# Shaping a minibinder against a Synechococcus esterase

The starting design is a 90-residue minibinder that lays a strand and a helix against an esterase from an unclassified Synechococcus. All structures and outcomes here are computational predictions, not assay results.

Target sequence: MTTFVLVHGGAHGAWCWSDCASHLEQLGHHAVSFDLPGHGRDATPRGKVRLDDYAAAIRTHLKQKDDCAPVLVGHSLAGIAIARAFEHDPAPIERLILVAALVLKRGEKGIDQIPESRRQMYVELAEASPERSINLTPGMSRNLFFHDLDDARARHFQSLLTPQPLAIYLDPCRFDLSALSCPRHYLACRSRNSWRDA

Starting binder: SDDDDPDNEVLSVVAPITDDNRALVNHLIRVMEGDPNVTYRIEPAEPGAVDEDGNPIVRISVTIRPSEDGDDEAFSRLFNRILAILIALD

Co-folded model of the target and the binder:
Amino acid sequence: MTTFVLVHGGAHGAWCWSDCASHLEQLGHHAVSFDLPGHGRDATPRGKVRLDDYAAAIRTHLKQKDDCAPVLVGHSLAGIAIARAFEHDPAPIERLILVAALVLKRGEKGIDQIPESRRQMYVELAEASPERSINLTPGMSRNLFFHDLDDARARHFQSLLTPQPLAIYLDPCRFDLSALSCPRHYLACRSRNSWRDA
Amino acid sequence: SDDDDPDNEVLSVVAPITDDNRALVNHLIRVMEGDPNVTYRIEPAEPGAVDEDGNPIVRISVTIRPSEDGDDEAFSRLFNRILAILIALD
């Protein structure tokens, strides 16, 4: 029995892990997912959310009082938050699994890994919002995440998205995950739904 | 190939095959072979690749095609089932 701690990517929430977590439990493991600050059902005001807040939430969910260190799984933008969570402390995990996740070098910002054609749009959307958060239109979210889904499925997943605080893309990386002392594994994926590489 | 079709899901992981995970590897193979929309390869990650205990290190590559009836929920469940097994192997 292994405990898996599952961290969602940008604009998402614990909801994106529900089916995967159910299958992990059917395999005899324990799966924990949670909402990062400002996402899913978390009520943190998004205008105040920084990368350190994501990192603190990750560290909190890793402090389960188990005898064994958990396996940490991060999707997409979660790679940035995980790197911040471990910048000062040993990684209290058995291993890290990166699912199509962003991995930054020290000094790099998440926005540097966004295709250039979208960087200005992200800044403009966030600056126009009351929470300095990227709030994609239904057309934008459909093209980015849900292009190949039927209309009912696309509307359902669009309703679960939350605005993405821009600060997460702008706070610079202070720790390259390649420096972790525990095993680090990369699971590559290309998906027609929200699991696509960021 | 199916790997190049933009409508397909493609998953890839590198893992050792050990005595401890053999039953899970066999379960994965049964799941993949039980669905006509799944193709897969299991091949050495590198020629002669082994871990510290001499277990072969393989690359598992999975391609999942959309079902002909367009059942997006069934497609998503299959994707998440295979994803969970790959996470547990890794």

Binder strand 1 pairs with a target strand, V10 and S12 forming backbone hydrogen bonds with target R190 and A188. Binder helix 2 runs from target L149 and R153 toward a hydrophobic patch that includes target F4, L24 and V73. Substitutions always refer to the binder.

## Strand 1 and its surroundings

How does D7R+E9K+I85K, spanning the N-terminal loop, strand 1 and helix 2, compare with the start?

Result: It is predicted to bind far worse. Binder position 7 sheds a like-charge clash with target D148, and K9 forms a salt bridge there. However, E9's hydrogen bonds to target S191 and R192 disappear, perhaps outweighing those gains.

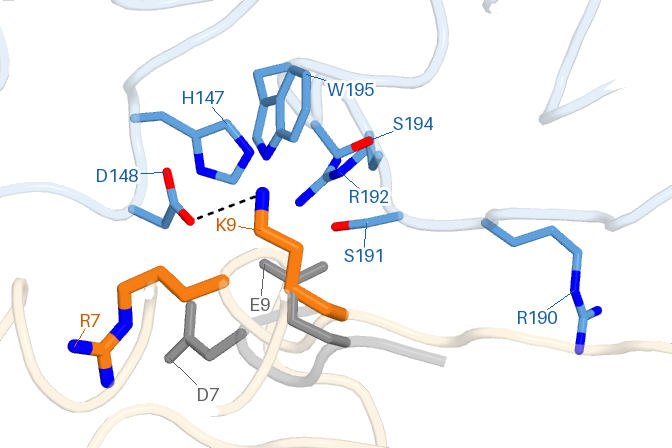
E9K and D7R near target D148, S191 and R192, with old side chains gray, new ones orange and target residues blue. Dashes in these pictures mark polar contacts in a single prediction; the text follows the consensus of the predictions, so the two can differ.

What about N8S in the loop, with F75L+L86A in helix 2?

Result: This mutant is also predicted to bind far worse. All three original residues only graze the target, but binder E9 and L11 lose packing against target S191 and C189. The smaller side chains may support the strand less well.

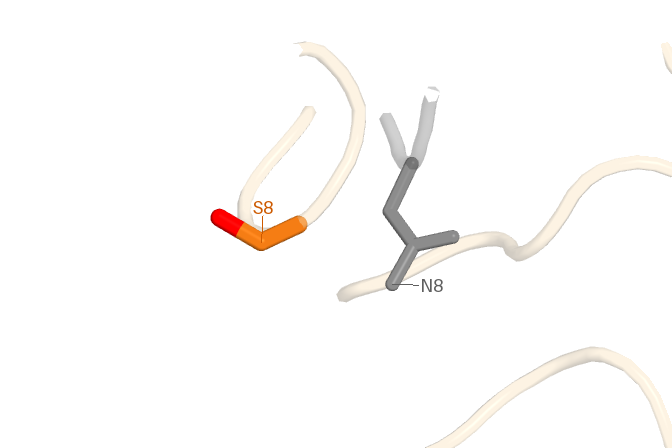
N8S, with no target residue close enough to draw.

## Along helix 2

What follows from E73D+R81H?

Result: Predicted binding is far worse, and the mutant cannot be placed reliably. Binder E73 had a salt bridge with target R153, and binder R81 lay against target H23. The shorter replacements may fail to reach these partners.

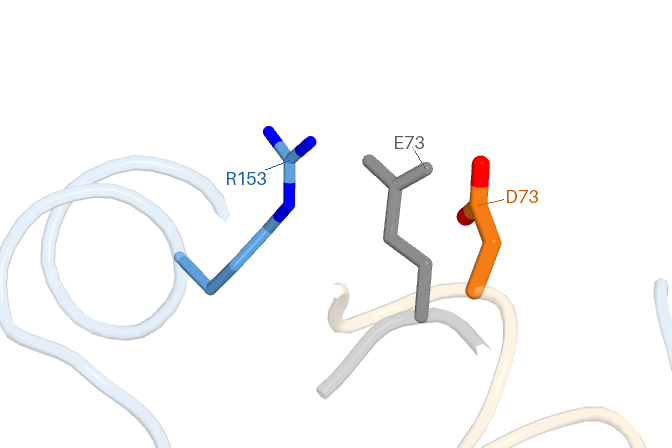
E73D beside target R153.

How does D72T+I85N fare?

Result: It is predicted to bind far worse. Binder T72 removes a like-charge pairing with target D150 and hydrogen-bonds to it, while position 85 still only brushes target L27. Binder E9 and D90 lose some packing, but the contacts do not explain so large a drop.

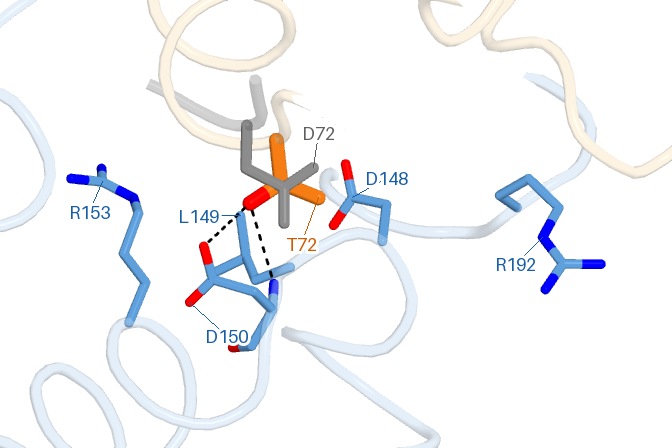
D72T near target L149, D150 and R153.

What does F75R+S76D do?

Result: The mutant is predicted to bind better and becomes the running best. Where serine made little contact, binder D76 forms a salt bridge with target R153. That plausibly outweighs placing binder R75 near the similarly charged target R192, though neither substitution is tested alone.

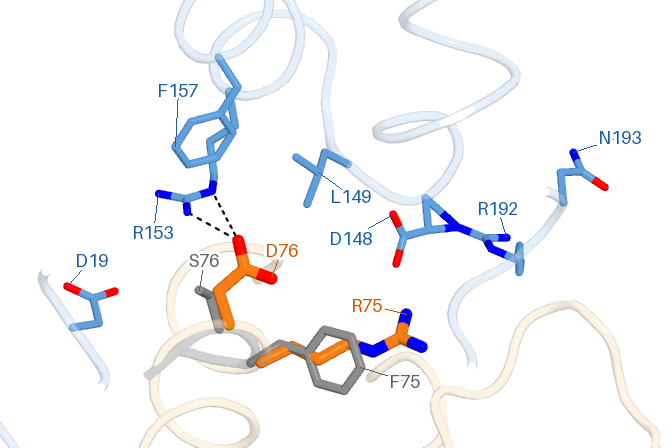
S76D and F75R near target D19, R153 and R192.

With both carried forward, how does F79M+N80R+L83M perform?

Result: It is predicted to bind far worse, with no dependable binding position. Binder N80 had rested against target D19, and binder L83 against target C20 and L187. Long, flexible replacements may fit this face poorly, even though arginine could complement the aspartate.

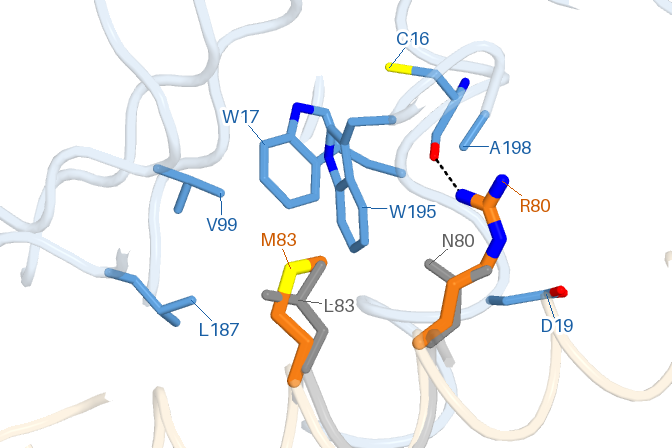
N80R and L83M near target W17, D19 and L187.

## The chain ends and the hydrophobic patch

What happens with D7N+R75Q+D90L, which removes charges from both terminal loops and helix 2?

Result: The mutant is predicted to bind better, and all three substitutions join the running best. Binder L90 trades a salt bridge with target R95 and a hydrogen bond to target H185 for packing against target I97 and H185. Binder Q75 ends the like-charge pairing with target R192, while N7 gives up a salt bridge to it. Added nonpolar contact and reduced repulsion could both contribute.

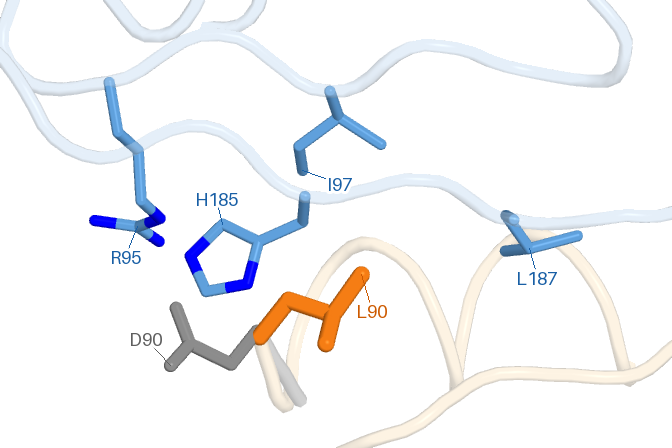
D90L among target R95, I97, H185 and L187.

How does N7Q, with L24I in helix 1, compare?

Result: Predicted binding is essentially unchanged, so neither is kept. Binder Q7 only skims target R192, and binder I24 sits more snugly against target L27 without evident benefit.

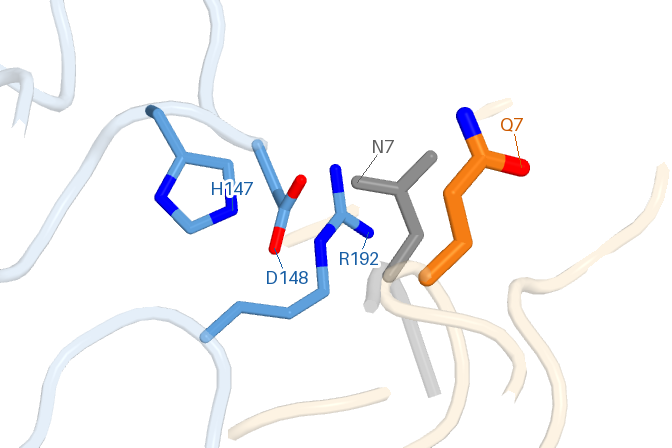
N7Q near target H147, D148 and R192.

What comes of L11F in strand 1 plus A84D in helix 2?

Result: The mutant is predicted to bind far worse, and its placement is uncertain. Binder L11 had nestled against target L187 and C189, and binder A84 against target H23 and L24. A bulky ring may crowd the first site, or a charge may be costly to bury at the second.

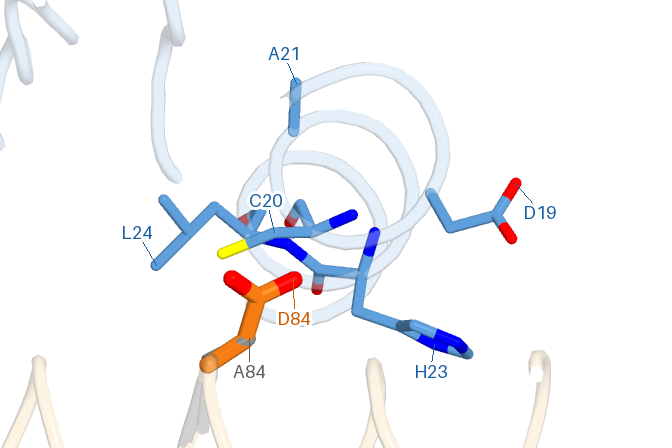
A84D near target C20, H23 and L24, with the mutant overlaid on the earlier design's pose.

And Q75Y+I87E+A88F, all in helix 2?

Result: It too is predicted to bind far worse, without a trustworthy docked position. Binder I87 had touched target F4, L24, V73 and I97, a greasy pocket ill suited to glutamate. That is a likely cause, although the two new rings cannot be excluded.

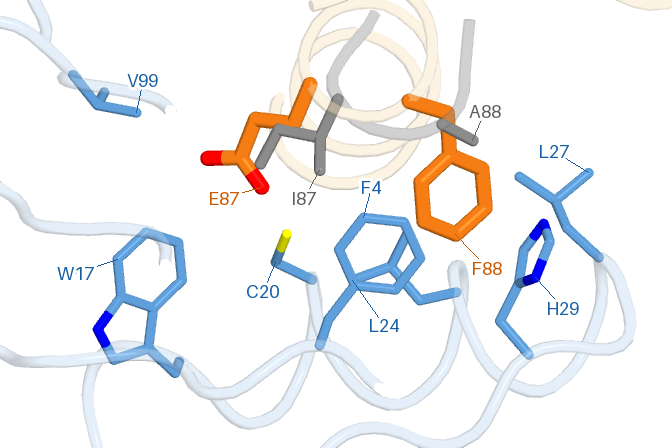
I87E and A88F near target F4, L24, L27 and H29, with the mutant overlaid on the earlier design's pose.

## The strand edge and the interface rim

What is the effect of N8S+V10S+D76N, across the loop, strand 1 and helix 2?

Result: It is predicted to bind about equally well and is not kept. Binder S8 and S10 retain backbone hydrogen bonds to target R190, although valine's packing goes. Binder N76 meets target N193 and avoids the like charge of target D19. D76 already lacks its earlier salt bridge in the running best, which may explain why its charge is dispensable.

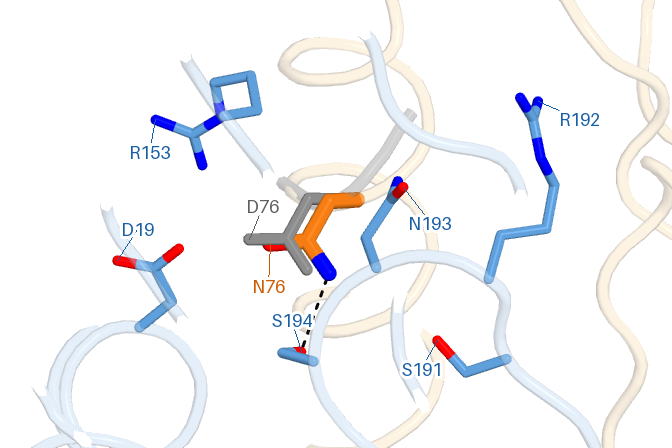
D76N near target D19, R153 and N193.

What if V10S is paired with N8E instead?

Result: Again predicted binding holds level, and the running best stays. Both binder positions keep their backbone bonds to target R190, though binder D3 loses its own. The main chain seems to matter more here than the side chains.

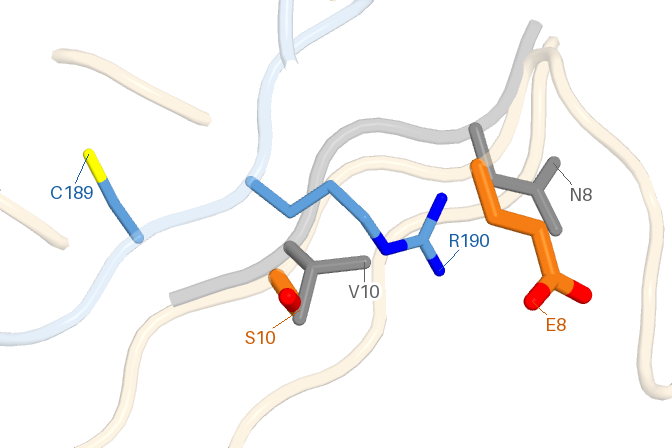
V10S and N8E beside target C189 and R190.

How does N7A+E9K+R77Y, spread over the same three segments, fare?

Result: It is predicted to bind much like the running best and is not adopted. Binder K9 loses the hydrogen bond to target S191 but still leans on it. Binder A7 gains a backbone bond to target R192, and binder Y77 packs against target H23. These may compensate, so E9K need not be harmful in every setting.

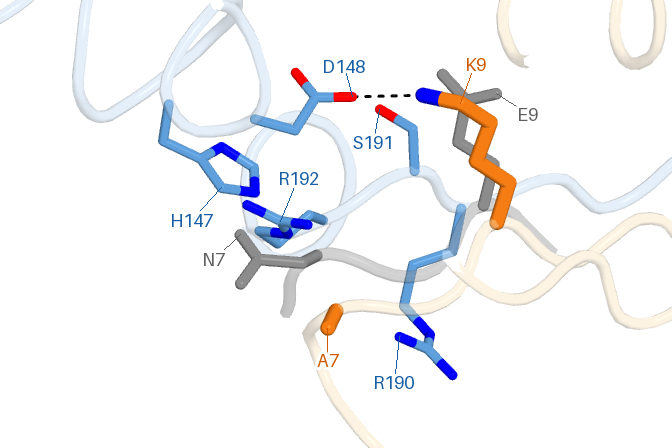
E9K and N7A near target D148, S191 and R192.

What does N80V+A88E do in helix 2?

Result: This mutant is predicted to bind worse. Binder V80 adds contact with target C20, and binder E88 reaches target L27 and hydrogen-bonds to target H29. Meanwhile binder L83 loses target C20, and binder E9 loses its bond to target S191. The new contacts may come at the cost of a shifted fit.

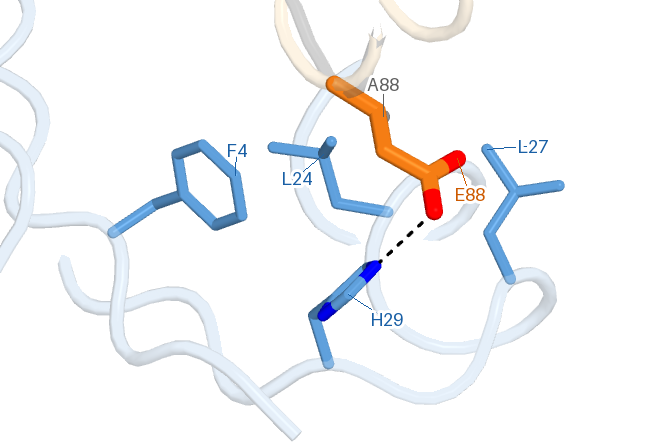
A88E near target F4, L24, L27 and H29.

How does P6K in the loop, with V13K in strand 1, compare?

Result: It is predicted to bind worse. Binder K13 keeps contact with target L187 and adds H185, but binder D3, D5 and N8 all lose backbone bonds to target R190. Proline's rigidity may have held that loop in place.

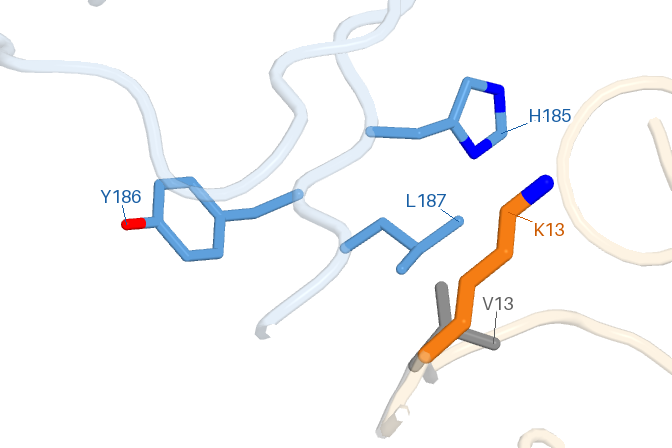
V13K beside target H185, Y186 and L187.

## The whole interface

The best design overall carries D7N+F75Q+S76D+D90L. It is predicted to bind far better than the start, with a confidently modelled interface.

Final binder: SDDDDPNNEVLSVVAPITDDNRALVNHLIRVMEGDPNVTYRIEPAEPGAVDEDGNPIVRISVTIRPSEDGDDEAQDRLFNRILAILIALL

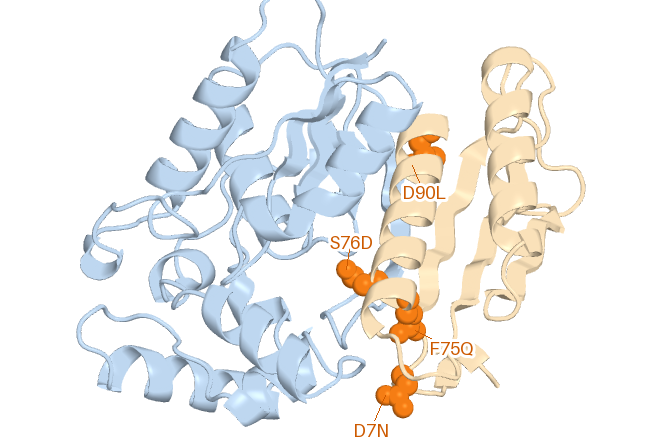
The final complex, with the target pale blue, the binder pale orange and side chains that differ from the start as orange spheres.

The predictions favor a binder strand paired with target A188 and R190, preceded by a loop that retains P6. Binder positions 8 and 10, which bond through the backbone, tolerate polar side chains.

On the target's hydrophobic surface, they favor aliphatic binder residues: L11 and L83 against target L187, a small A84 against target L24, I87 in the pocket by target F4, and L90 against target I97. Toward the polar side, they favor keeping binder D72, E73, N80 and R81, with aspartate or asparagine at 76.

They disfavor charge at binder 84 or 87, extra bulk at 11, and shorter side chains at 73 and 81. Since every mutant combines substitutions, these preferences are inferences, and a new contact is best judged alongside the contacts it displaces.